# Refining a nanobody against a STAS-like domain

The nanobody covered a surface made up of a β-strand, the short loop that follows it, and neighboring helices bearing both nonpolar and charged side chains. This surface belonged to the target, a STAS-like domain-containing protein from Burkholderiales.

Target sequence: MKVINVAKDFTRFPSGRKKDRGSTSGEAFSEQFILPALKNNEHITIELDGTIGYGSSFLEEAFGGAIRKTGATVREFYSLVKLVSADSILLKEIDRYVREAAQRIVTA

Starting nanobody (VHH) sequence: EVQLVESGGGVVQPGGSLRLSCAASGFIGAELANYWYRQAAGIERELIASITSRNSISYVDSVKGRFTISRDNSENTMYLQMNSLRAEDTGLYYCASAFFVMEGGQIEEARYWGQGTLVTVSS

Predicted structure:
Amino acid sequence: MKVINVAKDFTRFPSGRKKDRGSTSGEAFSEQFILPALKNNEHITIELDGTIGYGSSFLEEAFGGAIRKTGATVREFYSLVKLVSADSILLKEIDRYVREAAQRIVTA
Amino acid sequence: EVQLVESGGGVVQPGGSLRLSCAASGFIGAELANYWYRQAAGIERELIASITSRNSISYVDSVKGRFTISRDNSENTMYLQMNSLRAEDTGLYYCASAFFVMEGGQIEEARYWGQGTLVTVSS
């Protein structure tokens, strides 16, 4: 099981949605850490605390984007990805993006 | 393993002040939500102050304006400054730290407690 600390292993300053606008975007994080785990059926733990905070675009693309790009169900995603934070509201926000992305795949 | 050790309790006269410390060890570099609880004889442990990983602070009404929670993440230490102490503040004071884990689509709490430090407010 791999542990990824966003602040230490990626950036203290997560920003933006798409990687073409910067290397600290949600898309960049997802492609570096989340997508490989989902595609290879590898278990990861993501420690979220220690950054200056997260914008909704970053979170939605990092996590919702991972669902859209892999087609994972909510169950499949959480079978591989564990999230850790002292802020339960942050975890609920990410969960909403994961579930919303999964719903859009089903209806499409 | 996370361990929490409180210090700073003691005997103080009404109107006096104490500063409690909660030193944490065994962390893996995450900022934790931190809490102060107190337990007076014969009643359930009461949450009195909290500070989140994003520095959002909350107090119960009975301590607002008198107690101040703070932390120093570089020292892994949380503090409770207690001013204008009253007899009803007497009790065993615990620090706690928690983080939340989203696993299997459910949020679960992992919570760690200190041993408690006794505060006695008496003349």

Residues are numbered sequentially along each chain, not by an antibody convention. The structures and every shift in binding were predicted by computation, and none was checked by measurement.

Most of the starting interface came from the binder's third complementarity-determining region, CDR3. Its Phe100 and Met102 formed backbone hydrogen bonds with target strand residues Ser85 and Leu83, while its Phe99, Val101, Glu103 and Ile107 rested against the surrounding surface. Ala33 in CDR1 touched target Ala86, and Arg54 in CDR2 formed a salt bridge with target Asp87. Each design was made from, and compared with, the current lead, meaning the best design up to that point.

## Design 1: Ala33 to Asn

Binder Ala33, which lay against Ala86 in the target loop, was changed to Asn. The change was predicted to boost binding greatly. Asn33 formed a hydrogen bond to the backbone of Ala86, and binder Ile107 gained a contact with target Leu91. The amide probably satisfied a polar backbone group that a methyl group could only cover. This design became the current lead.

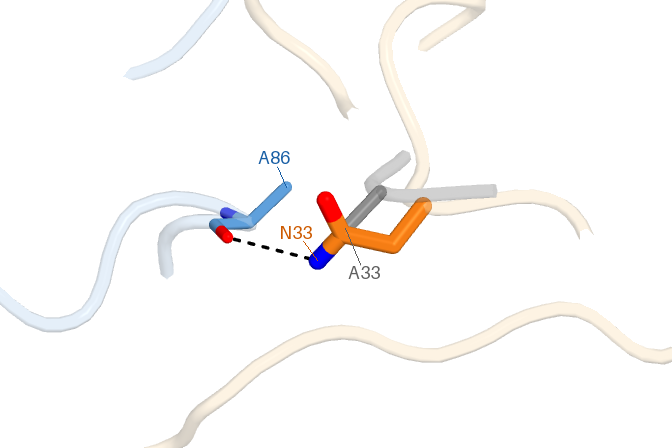
Ala33 to Asn is shown beside target Ala86, with the old side chain in gray, the new one in orange and the target in blue. These views use one predicted model apiece and draw its polar contacts as dashes; only those that persist from model to model count as bonds in the text.

## Design 2: Ile28 to Leu

Ile28 in CDR1, which had no lasting contact with the target, was changed to Leu. Predicted binding was essentially unchanged. Leu28 only grazed target Lys8, so exchanging isomers at the rim of the interface seemed to offer little. Ile28 was retained.

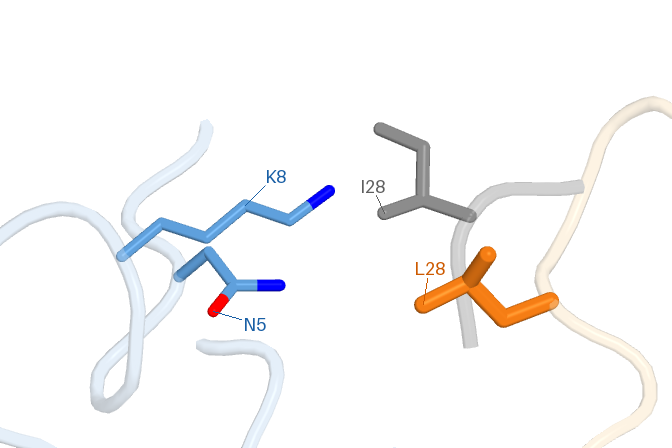
Ile28 to Leu is shown with target Asn5 and Lys8.

## Design 3: Gly105 to Arg

Gly105 in CDR3, in light contact with target Tyr78 and Arg99, was changed to Arg. This design was expected to be a much weaker binder. Arg105 lay against target Val74 and Tyr78 but brought its positive charge near Arg99. Repulsion may have added to the cost of putting a bulky residue in place of a flexible glycine.

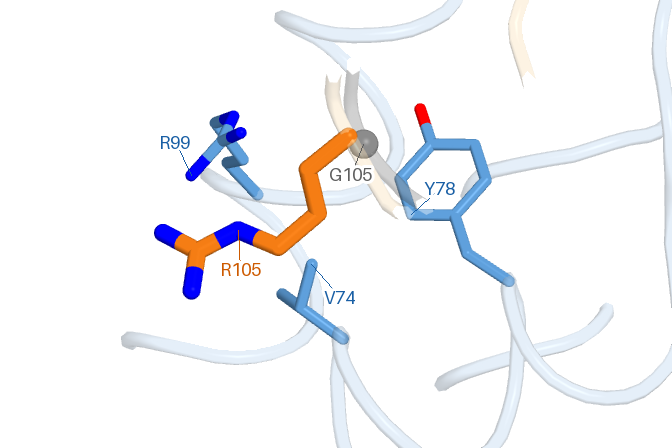
Gly105 to Arg is shown with target Val74, Tyr78 and Arg99.

## Design 4: Met102 to Asp

Binder Met102, nestled among target Tyr78, Leu83, Leu91 and Asp95, was changed to Asp. The change was predicted to destabilize the complex severely. Asp102 kept the backbone bond to Leu83, but its packing was limited to Tyr78 and its charge sat near that of Asp95. A short carboxylate was probably ill suited to a largely nonpolar pocket with an acidic edge.

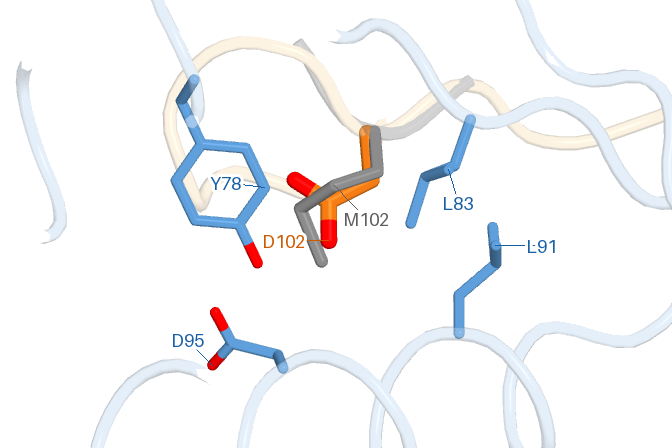
Met102 to Asp is shown among target Tyr78, Leu83, Leu91 and Asp95.

## Design 5: Met102 to Tyr

The same Met102, in its pocket between the target's strand and helices, was changed to Tyr. Predicted binding was reduced. Tyr102 gained hydrogen bonds to target Asp95 and Arg99 and kept most of the packing, though not with target Leu91. The rigid ring may have fitted the pocket less well than an aliphatic chain, a cost the new bonds apparently did not repay.

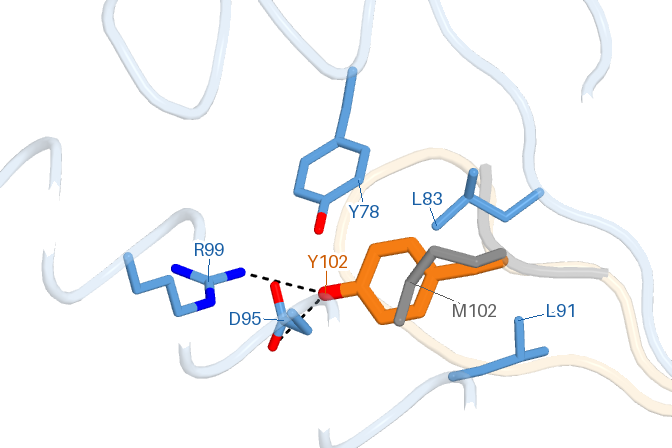
Met102 to Tyr is shown among target Tyr78, Leu83, Leu91, Asp95 and Arg99.

## Design 6: Met102 to Leu

Binder Met102, still touching target Tyr78, Leu83, Leu91 and Asp95, was changed to Leu. This change was predicted to stabilize the complex. Leu102 touched the same residues and kept the backbone bond, so the contacts alone did not explain the gain. With fewer rotatable bonds than methionine, leucine may have given up less freedom on burial. The current lead now carried Asn33 and Leu102.

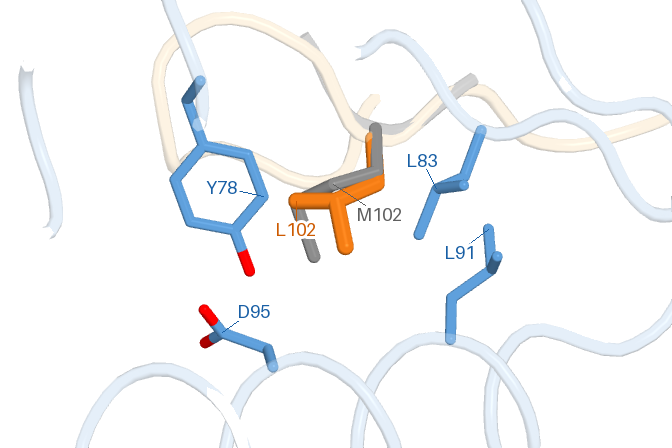
Met102 to Leu is shown among target Tyr78, Leu83, Leu91 and Asp95.

## Design 7: Gly105 to Phe

In the current lead, the backbone of Gly105 formed a hydrogen bond with target Arg99. Changing Gly105 to Phe was predicted to diminish binding. The ring settled against target Val74 and Arg75, and the bond to Arg99 disappeared. Glycine adopts backbone angles that other residues find costly, and the loop may have relied on that freedom.

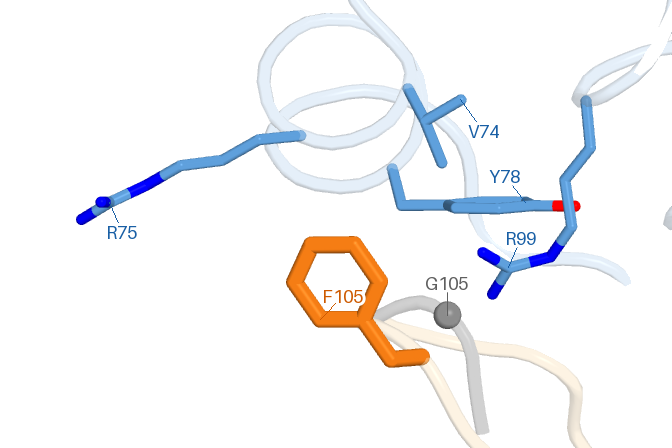
Gly105 to Phe is shown with target Val74, Arg75, Tyr78 and Arg99.

## Design 8: Glu31 to Leu

Glu31 in CDR1 lay against target Asp49 and made a backbone hydrogen bond to it, despite their like charges. With Glu31 changed to Leu, the nanobody was expected to be a weaker binder. Leu31 merely brushed target Asp49 and Ala86. Losing the hydrogen bond and close contact probably outweighed any relief from repulsion.

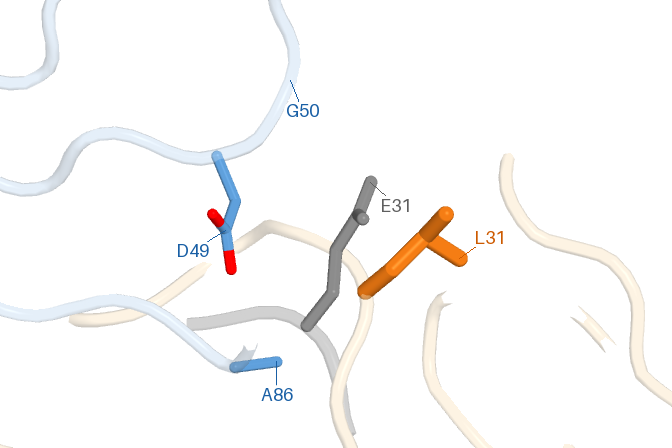
Glu31 to Leu is shown with target Asp49, Gly50 and Ala86.

## Design 9: Phe100 to Leu

Binder Phe100, which covered target Ala86 and Ser88 and paired with the backbone of target Ser85, was changed to Leu. The result was a reduction in predicted binding. Leu100 preserved the backbone bond and the Ser88 contact but traded Ala86 for target Leu91. The broad aromatic ring probably covered this loop region better.

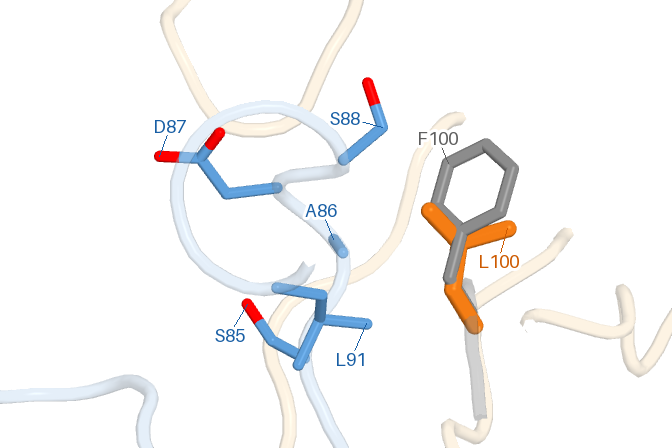
Phe100 to Leu is shown with target Ser85, Ala86, Asp87, Ser88 and Leu91.

## Design 10: Asn33 to Asp

Binder Asn33, hydrogen-bonded to the backbone of target Ala86, was changed to Asp. Predicted binding was sharply reduced. Asp33 lost the bond and scarcely reached Ala86, although binder Leu32 gained a contact with target Asp49. Asn and Asp have similar shapes, but only the amide normally donates a hydrogen bond, which suggested that this site needed a donor.

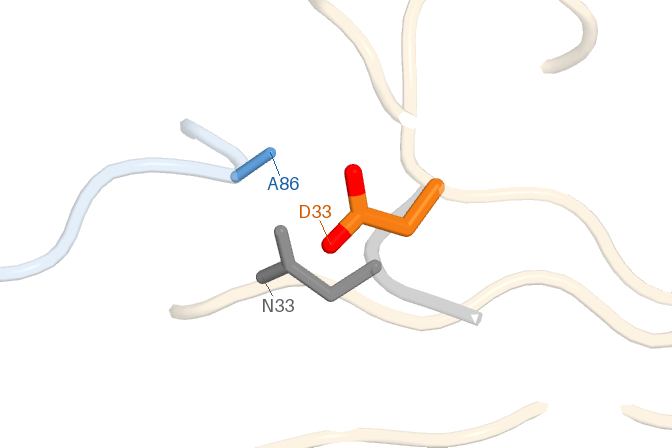
Asn33 to Asp is shown beside target Ala86.

## Design 11: Gly29 to Asn

Gly29 in CDR1, which skimmed target Glu47 and Val84, was changed to Asn. The change was predicted to destabilize the complex. Asn29 made no persistent contact with the target, and the loss of such faint contacts did not clearly explain the result.

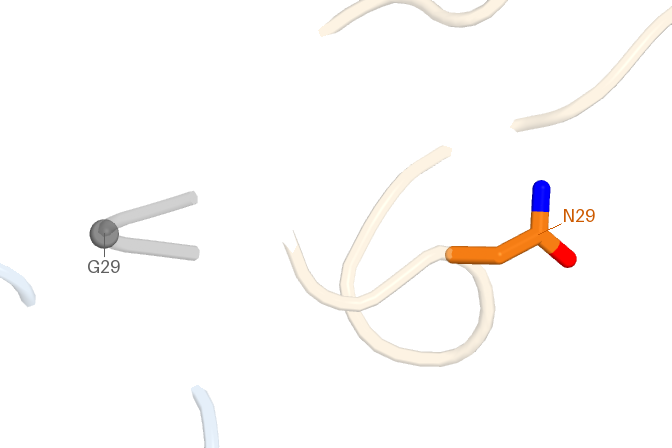
Gly29 to Asn is shown with the old binder laid onto the new pose and no target residue close enough to draw.

## Design 12: Gly105 to Leu

Binder Gly105, with its backbone bond to target Arg99, was changed to Leu. A weaker binder was expected from this change. Leu105 made only glancing contacts with target Val74, Arg75, Tyr78 and Arg99, the hydrogen bond was gone, and binder Leu102 lost contact with target Leu91. The added side chain may have shifted the loop enough to disturb the nearby pocket.

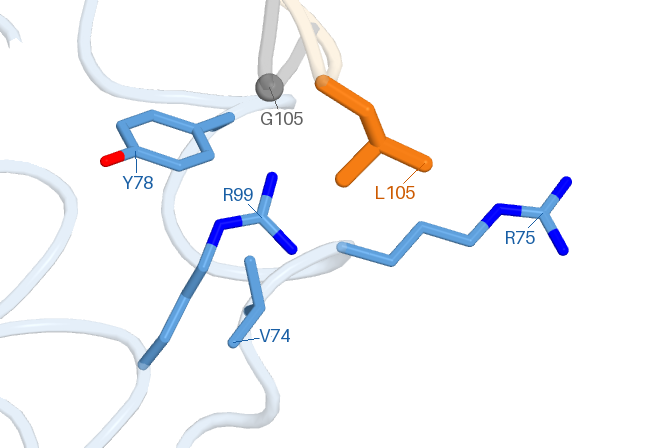
Gly105 to Leu is shown with target Val74, Arg75, Tyr78 and Arg99.

## Design 13: Ala110 to Ile

Ala110 in CDR3, which made no consistent contact with the target, was changed to Ile. Predicted binding was improved. Ile110 had no consistent contact either, so the interface offered no direct explanation. A larger, β-branched side chain may have helped hold CDR3 in its binding conformation. Ile110 joined Asn33 and Leu102 in the current lead.

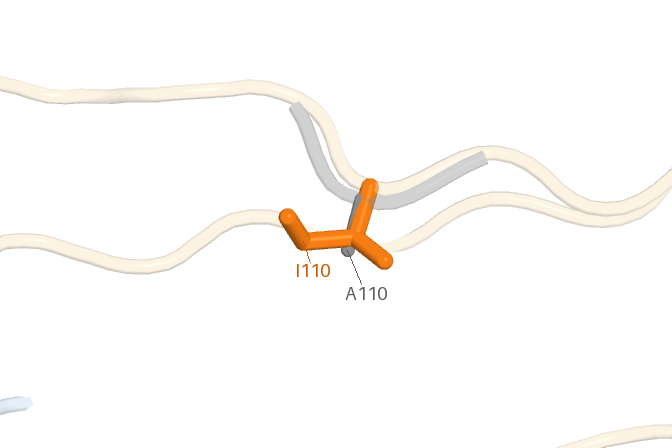
Ala110 to Ile is shown with no target residue close enough to draw.

## Design 14: Gly29 to Arg

Binder Gly29, now in faint contact with target Asn5 and Glu47, was changed to Arg. Predicted binding stayed about the same. Arg29 formed a salt bridge with Glu47 and leaned on target Val84, but the cost of desolvating and ordering a long side chain may have canceled the benefit. The current lead kept Gly29.

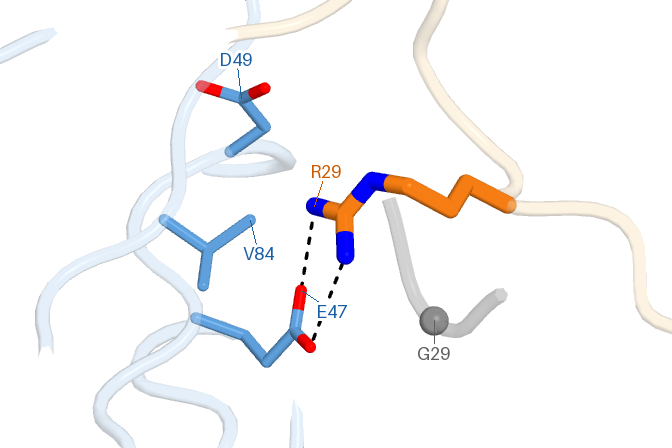
Gly29 to Arg is shown with target Glu47, Asp49 and Val84, with the old binder laid onto the new pose.

## Design 15: Gly105 to Trp

Binder Gly105, still bonded through its backbone to target Arg99, was changed to Trp. The change was predicted to diminish binding. Trp105 kept that bond and rested against target Arg75 and Tyr78. A broken hydrogen bond therefore could not account for every loss at this position, and bulk or backbone strain seemed a likelier common cause.

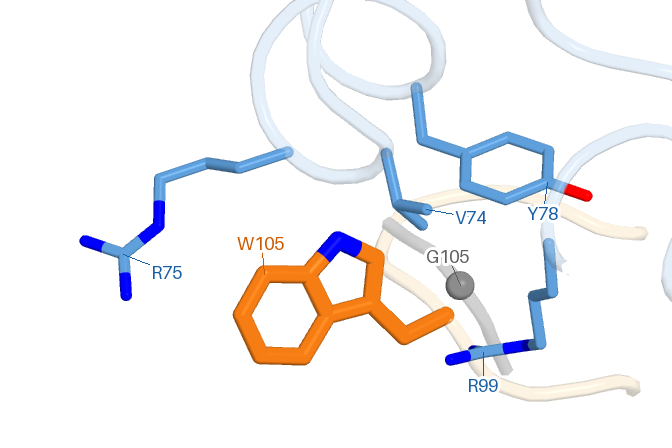
Gly105 to Trp is shown with target Val74, Arg75, Tyr78 and Arg99.

## Design 16: Leu102 to Gly

Binder Leu102 occupied the pocket lined by target Tyr78, Leu83, Leu91 and Asp95. Changing it to Gly was predicted to destabilize the complex greatly. Gly102 retained only the backbone bond to Leu83, and binder Gly105 lost its bond to target Arg99. The leucine side chain probably both filled the pocket and positioned the adjoining loop.

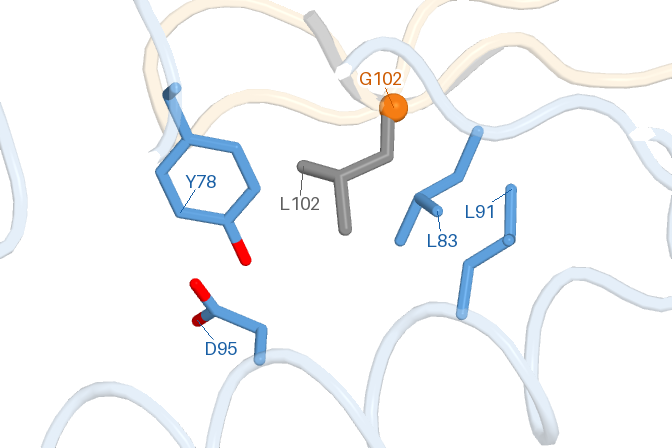
Leu102 to Gly is shown among target Tyr78, Leu83, Leu91 and Asp95.

## Design 17: Gly105 to Leu

Binder Gly105, the hydrogen-bond partner of target Arg99, was changed to Leu, this time with Ile110 present. Predicted binding was greatly reduced. The nanobody could not be placed reliably on the target, so no new contacts could be interpreted. The result was consistent with a loop that favored glycine here.

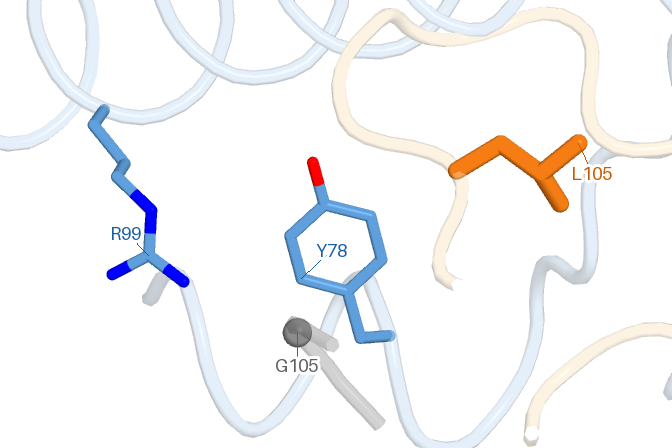
Gly105 to Leu is shown with target Tyr78 and Arg99, with the variant laid onto the earlier design's pose.

## Design 18: Leu102 to Tyr

Binder Leu102, seated against target Tyr78, Leu83, Leu91 and Asp95, was changed to Tyr. The design was expected to be a far weaker binder. Tyr102 kept these contacts and added a hydrogen bond to Asp95, but binder Gly105 lost its bond to target Arg99 and binder Ile107 parted from Leu91. Accommodating the ring probably displaced the neighboring part of CDR3.

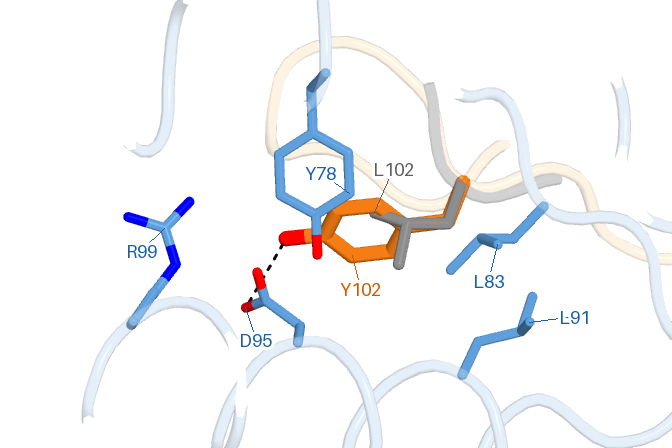
Leu102 to Tyr is shown among target Tyr78, Leu83, Leu91, Asp95 and Arg99.

## The final design: Ala33 to Asn, Met102 to Leu and Ala110 to Ile

Design 13 was the best overall. It was expected to be a much stronger binder than the starting nanobody, and its interface was predicted with confidence.

Final sequence: EVQLVESGGGVVQPGGSLRLSCAASGFIGAELNNYWYRQAAGIERELIASITSRNSISYVDSVKGRFTISRDNSENTMYLQMNSLRAEDTGLYYCASAFFVLEGGQIEEIRYWGQGTLVTVSS

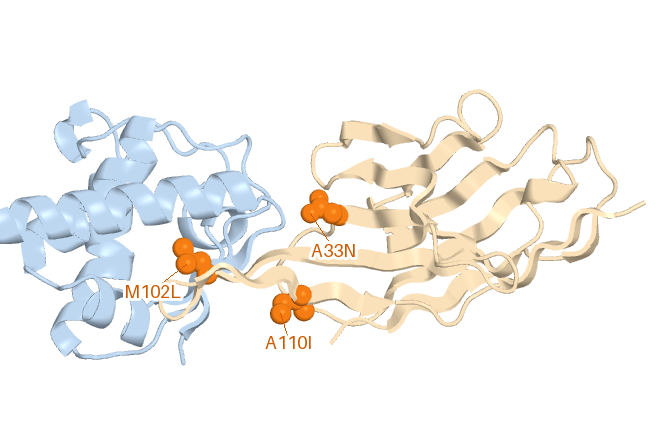
The final complex is shown with the target in pale blue, the binder in pale orange and the side chains that differ from the start as orange spheres.

## What the target wants from a binder

The predictions favored a CDR3 that paired its backbone with target Leu83 and Ser85 and placed an aliphatic side chain at position 102, in the pocket formed by target Tyr78, Leu83, Leu91 and Asp95. Leu served best among the residues tried there. They also favored an aromatic Phe at binder position 100 and Gly at 105, beside target Arg99. Binder Phe99, Val101, Glu103 and Ile107 completed this surface but were never varied.

In CDR1, the predictions favored Asn33, a likely hydrogen-bond donor to the backbone of target Ala86, and Glu31 against target Asp49. Away from the contacts, Ile was preferred to Ala at binder position 110, while the changes at 28 and 29 brought no gain.

They disfavored Asp at binder position 33, Leu at 31 or 100, Asp, Gly or Tyr at 102, and every bulky residue tried at 105. An added hydrogen bond or salt bridge did not by itself ensure better predicted binding, and preserving the fit of CDR3 appeared to matter more.